Designing a minibinder for actin-related protein 2/3 complex subunit 5

Target, actin-related protein 2/3 complex subunit 5 from Marchantiales: MERCNCRVGVERRSVDARKAHRDSRLTWFTPSAKIAPSHFSSFLMADDDDAAPIEAEFVETENSELIIARVENKTRQVERLLRLLQYTQALEIALEDAPTKTRDERCKSANWVLVHRVLMATKDVDGLLTNLNSEYYDLLMKYLYRGLATGDRPTCDQCLRLHEKLTQIAGMGCIMRALADTWNVV

Starting binder: SLSVFEQLSIFMKVVEEYLEKGKLDKAIQFIEDILEALEKADFPELAERIRSTLGGLVLAAIEKEKNS

All structures and outcomes here are computed rather than measured, so experiments might tell a different story.

1. The starting binder is the first parent sequence. Its L2 rests against target L179 and T182, while its L35 and R51 both touch target W28. How does L2M + L35I + R51Q fare? Result: The variant ranks lower, and the model cannot place it reliably. Isoleucine branches closer to the backbone than leucine, and glutamine is shorter than arginine, so the fit around the tryptophan may suffer, although L2M could also contribute.

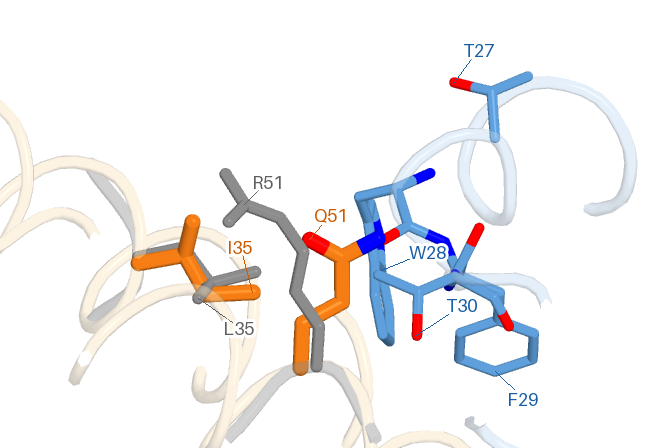
Binder R51Q and L35I near target W28, F29 and T30, with old side chains gray, new ones orange and target residues blue. These views use one predicted model apiece and draw its polar contacts as dashes; the description keeps to bonds found in a majority of the models.

2. Binder F5 touches target L44, whereas binder Q29 and G56 have no lasting partner. What follows from F5Y + Q29Y + G56M? Result: Computed binding goes down sharply, with no dependable binding mode. All three replacements add bulk, which makes crowding plausible, but no single one can be blamed.

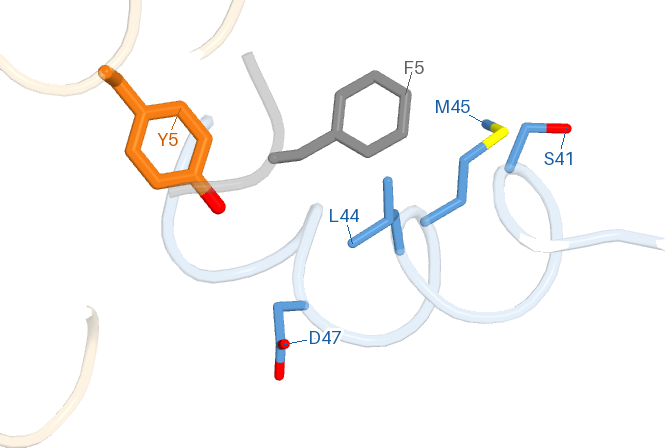
Binder F5Y with target S41, L44, M45 and D47.

3. On the binder's first helix, E17 forms a salt bridge with target R153 and lies against C156 and L160, near the like charge of D157. Binder L35 meets target W28. What does E17D + L35R do? Result: This is a far poorer predicted binder, and its position is uncertain. Aspartate keeps the charge but has less reach and packing surface, while arginine puts a charge at a hydrophobic contact. Either could be costly.

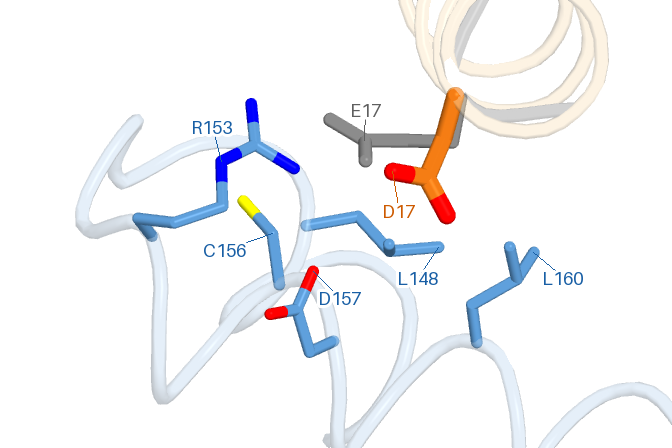
Binder E17D among target R153, C156, D157 and L160.

4. Binder E20 also pairs with target R153, and G56, on the binder's third helix, makes no regular contact. How does E20D + G56E compare? Result: It scores above the parent sequence and takes its place. The binder shifts, and D20 only grazes R153. E56 lies against target F29 and hydrogen-bonds to both the side chain and backbone of target S32. This new anchor probably outweighs the lost salt bridge, though neither replacement is tested alone.

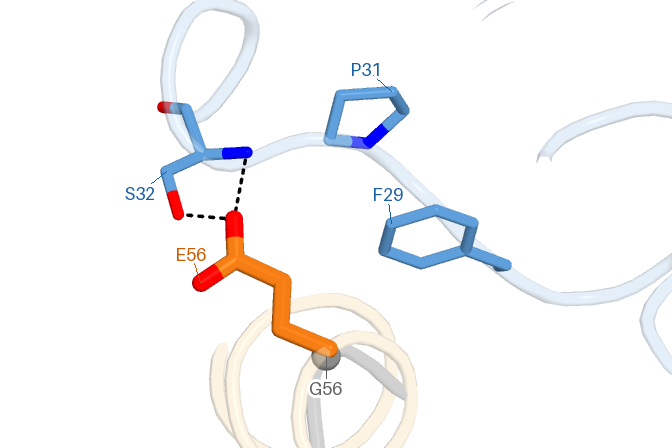
Binder G56E beside target F29, P31 and S32.

5. Binder L2 now contacts target L179, binder V14 target H163, and binder S52 target I35. What happens with L2F + V14M + S52N? Result: The design ranks much lower and finds no convincing placement. Each side chain grows at an existing contact, so at least one may exceed the room available.

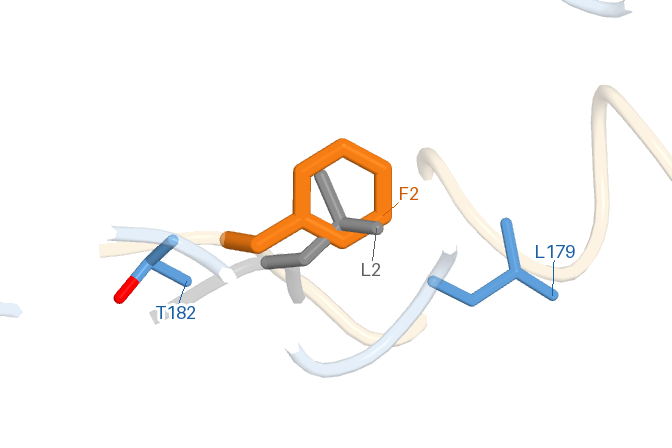
Binder L2F near target L179 and T182.

6. Binder E17 and K26 form salt bridges with target R153 and E164, respectively. What is the effect of E17N + K26R? Result: The variant scores far below the parent sequence, without a trustworthy pose. Asparagine loses both the charge and some of the length of glutamate, a plausible cause. Arginine stays positive, but its broader tip might also fit differently against E164.

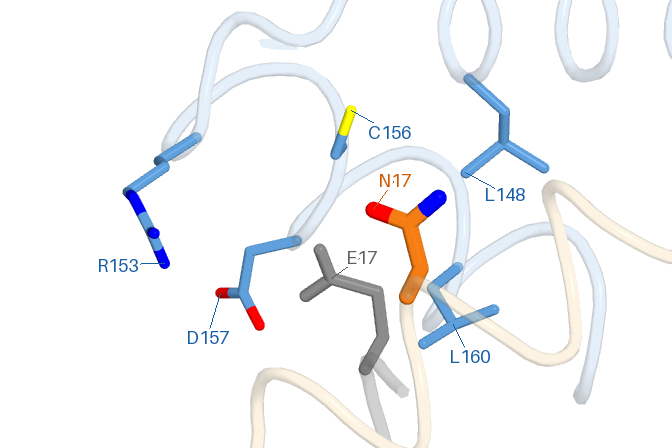
Binder E17N with target L148, R153, D157 and L160.

7. Binder Y18 leans on target L160, while binder I50 only brushes target W28. Where does Y18T + I50V rank? Result: It ranks far lower, and its orientation on the target is unresolved. Y18T is the likelier cause, since threonine cannot cover a leucine as an aromatic ring can and is less suited to a helix. I50V cannot be excluded.

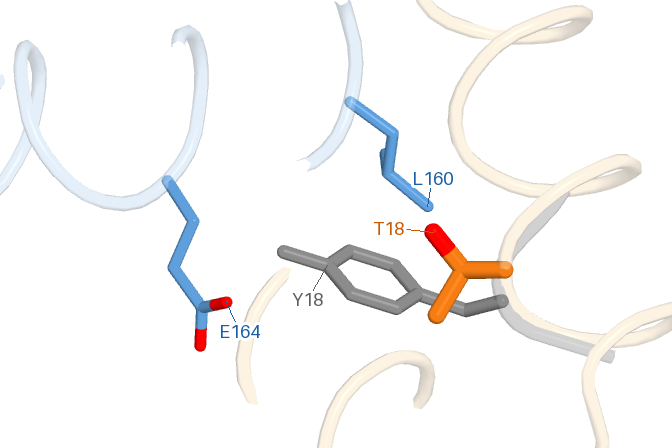
Binder Y18T beside target L160 and E164.

8. R51, on the binder's third helix, lies against target W28 and shares a backbone-to-backbone hydrogen bond with target T30. What does R51Y do alone? Result: Computed binding goes down steeply, and no reliable complex emerges. Tyrosine has the same backbone groups, so the difficulty presumably starts with its side chain: a rigid ring may not settle along W28 as flexible arginine does.

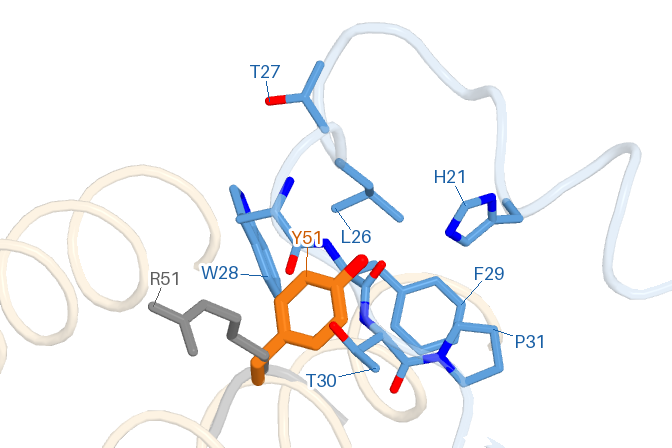
Binder R51Y among target L26, W28, F29 and T30.

9. Binder K26 pairs with target E164, and binder E56 engages target F29 and S32. How does K26E + E56G turn out? Result: The variant is a much poorer predicted binder, with no settled pose. A likely explanation is that one replacement turns attraction to E164 into repulsion while the other removes the side chain holding S32. Their shares cannot be separated.

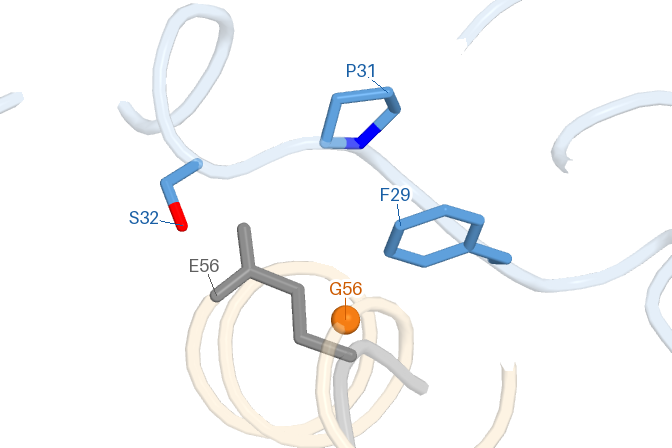
Binder E56G near target F29, P31 and S32.

10. Binder M12 has no persistent contact in the parent sequence, while I34, on the second helix, meets target M172. What comes of M12E + I34L? Result: Computed binding goes up, and both replacements are carried forward. E12 has no regular partner either, L34 keeps the M172 contact, and binder I10 loses touch with target L179. The contacts do not explain the gain. Leucine may favor the helix, and glutamate may suit an exposed site.

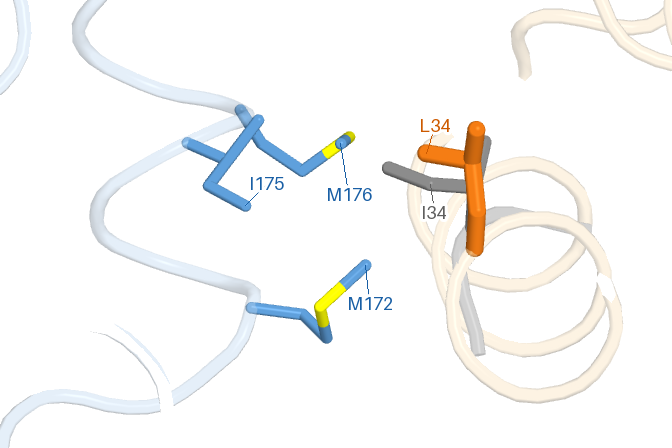
Binder I34L with target M172, I175 and M176.

11. Binder E17 bridges to target R153 and touches L160, but also sits near the target's negative D157. What is the net effect of E17A? Result: It scores far below the parent sequence. Alanine still reaches L160 but cannot form the salt bridge, and binder K21 now approaches the like charge of target R161. In this setting, glutamate's charge and reach appear to be worth more than relief from D157.

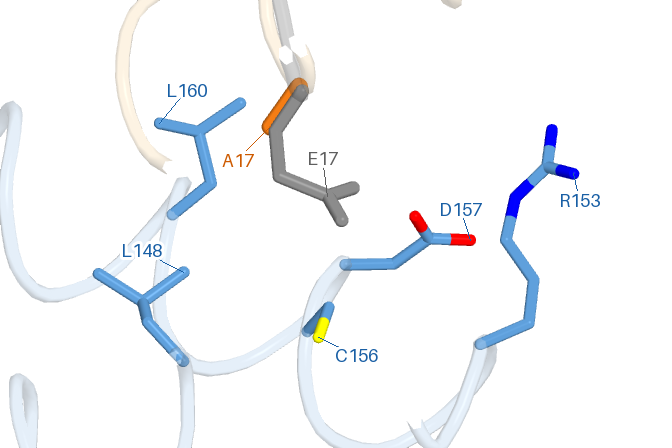
Binder E17A among target R153, C156, D157 and L160.

12. Binder D25 forms a salt bridge with target R25. Binder R51 presses on target W28, which binder L54 only skims. How does D25N + R51G + L54F fare? Result: The design ranks much lower. N25 keeps a hydrogen bond to R25, but G51 and F54 hardly reach W28. The binder shifts, gaining contacts near its C terminus while its E48 leaves target I35 and its S52 loses hydrogen bonds to the target backbone. Glycine may both uncover the tryptophan and loosen the third helix.

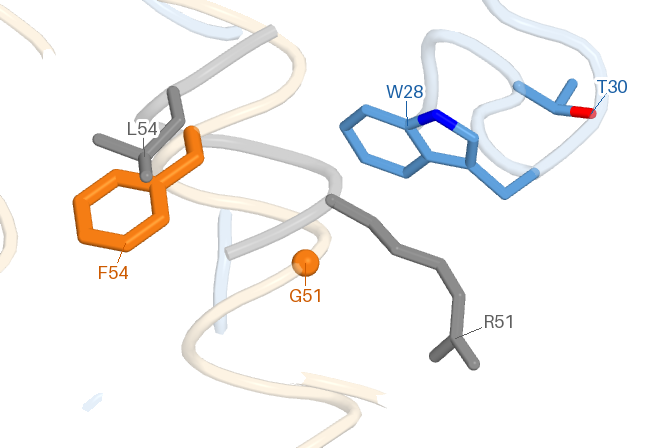
Binder R51G and L54F near target W28 and T30.

13. Binder S52 hydrogen-bonds to the backbone of target T30 and S32 and touches target I35. What does S52T change? Result: Computed binding stays about level, and the parent sequence is retained. Threonine keeps the I35 contact but loses both hydrogen bonds. Either they contribute little or the added methyl group compensates.

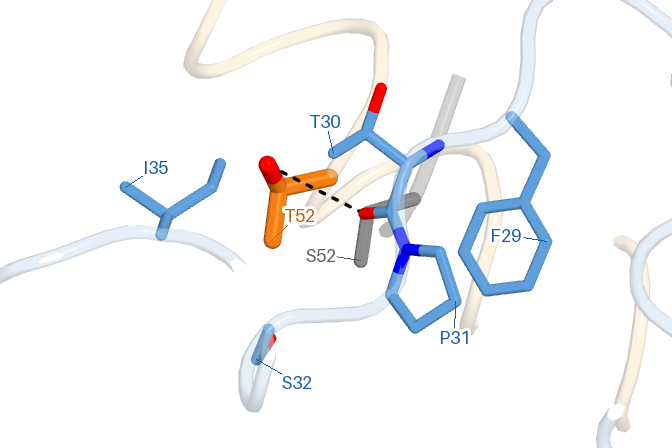
Binder S52T beside target T30, S32 and I35.

14. Binder S1 touches target T182, binder Q7 grazes target L179, and binder F30 rests on target H163. What follows from S1H + Q7H + F30G? Result: This is a far poorer predicted binder that cannot be positioned with confidence. F30G is the main suspect, because it removes an aromatic contact and puts flexible glycine inside the second helix, though the histidines may matter too.

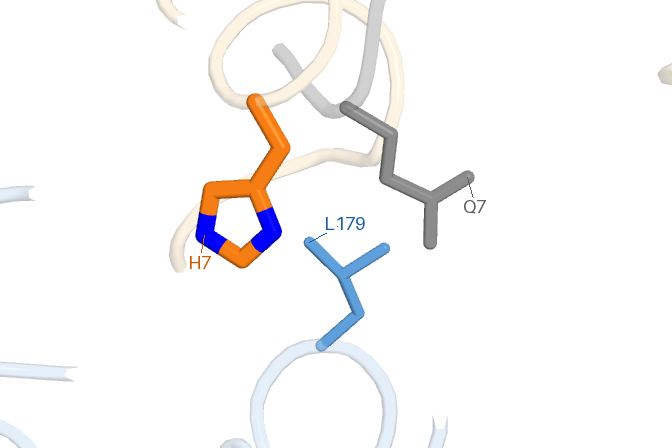
Binder Q7H with target L179.

15. Binder P44, at the start of the third helix, has no stable contact with the target. How does P44L compare? Result: It ranks higher and becomes the parent sequence. The new leucine has no steady partner either, but binder L2 and I10 gain contacts with target L179, and binder Q7 with target L44. The benefit seems indirect, perhaps because releasing proline's backbone constraint lets the helices settle differently.

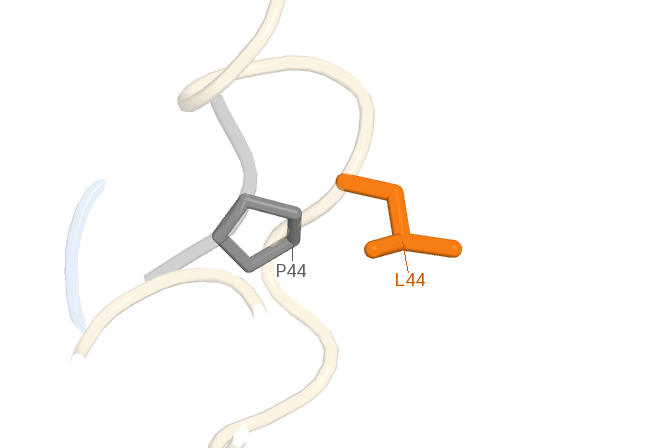
Binder P44L, with no target residue close enough to be drawn.

16. Binder E17 still pairs with target R153 and touches L160, while binder A41 scarcely reaches target M176. What happens with E17A + A41N? Result: The variant scores about the same as the parent sequence and is not kept. A17 retains only L160, and N41 rests against M176. In a shifted pose, binder V14, A37 and F43 gain contacts as L2, V4 and Q7 lose theirs. E17A alone is costly in trial 11, so A41N may compensate, although P44L is now present too.

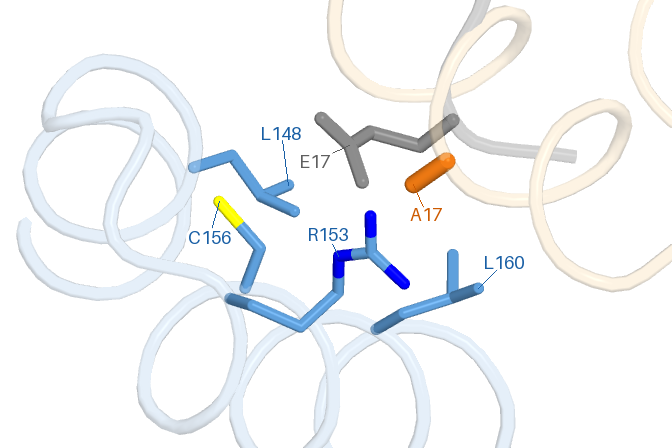
Binder E17A near target L148, R153, C156 and L160.

17. Binder K13 touches target L148. Binder K21 meets target L160 and bridges to D157, but lies near positive R153. Binder A41 is just within reach of target M176. Where does K13N + K21Q + A41N rank? Result: It ranks higher, and all three replacements are kept. N13 holds L148, Q21 hydrogen-bonds to D157, and N41 contacts M176. Binder V14 gains target Y145 and binder E17 gains target L148 and C156, while some N-terminal contacts disappear. Less positive charge near R153 and fuller contact with M176 may both help.

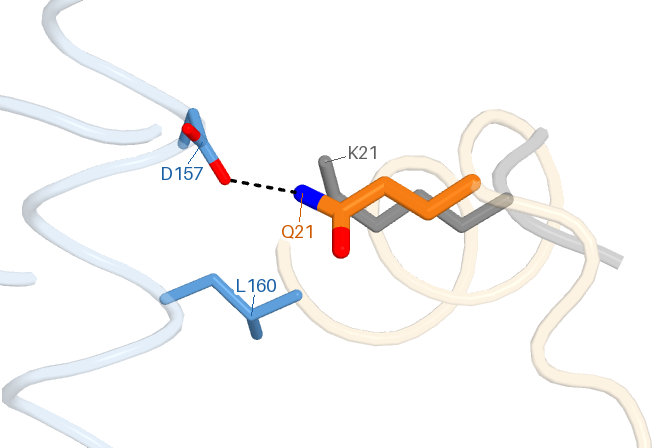
Binder K21Q beside target D157 and L160.

18. Binder F5 now lacks a consistent partner, and binder E63 forms a salt bridge with target K19. What does F5H + E63Q do? Result: Computed binding is essentially unchanged, so the parent sequence stands. Neither new residue holds a contact, the pose moves, and binder S52 loses its hydrogen bond to the backbone of target S32. The K19 bridge seems dispensable, as exposed ion pairs often are.

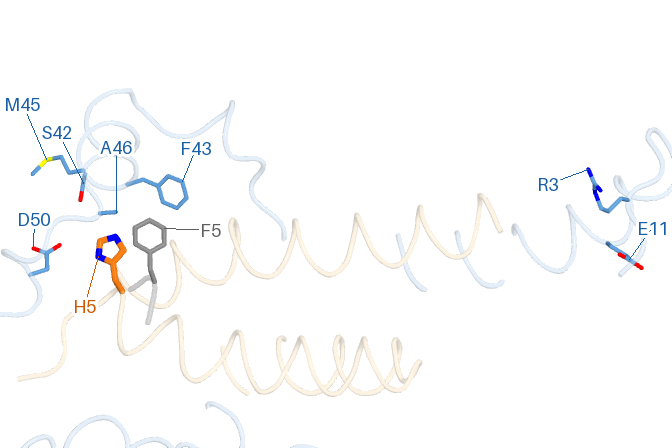
Binder F5H with target S42, F43, M45 and A46.

The best design comes from trial 17. It carries M12E + K13N + E20D + K21Q + I34L + A41N + P44L + G56E, ranks far higher than the start, and has a confidently predicted interface.

Final binder: SLSVFEQLSIFENVVEEYLDQGKLDKAIQFIEDLLEALEKNDFLELAERIRSTLGELVLAAIEKEKNS

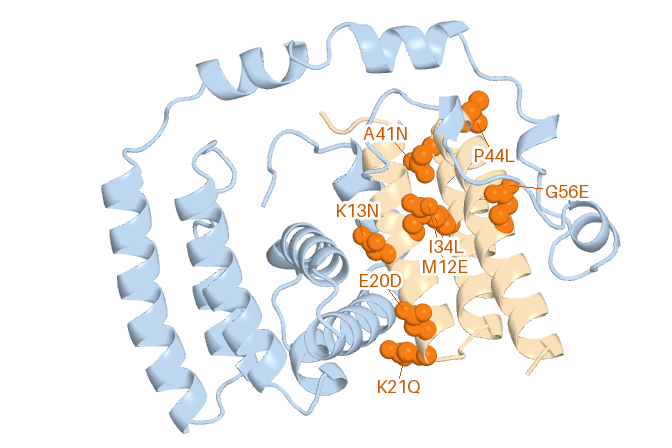
The whole final complex, with the target pale blue, the binder pale orange and side chains that differ from the start as orange spheres.

The predictions favor a binder that covers two regions of this target. On the helical face, binder I10, F11, V14, Y18, F30, L34 and L38 supply hydrophobic and aromatic side chains to target Y145, L160, H163, M172, I175, M176 and L179. Around them, the favored combination has lysine at binder position 26 facing target E164, neutral amides at 13, 21 and 41, and glutamate at 17, which in the final model packs against the target without its earlier salt bridge. In the second region, binder I31, L35 and R51 surround target W28, while binder E56 reaches target F29 and S32. Away from the interface, leucine is preferred to proline at binder position 44.

The clearest replacements to avoid are R51Y and, on its own, E17A. Combined replacements also argue, less directly, against removing the rings at binder positions 18 and 30, placing a charge at 35 or reversing the charge at 26. The hydrogen bonds of binder S52 and the salt bridge of binder E63 appear to matter less to predicted binding.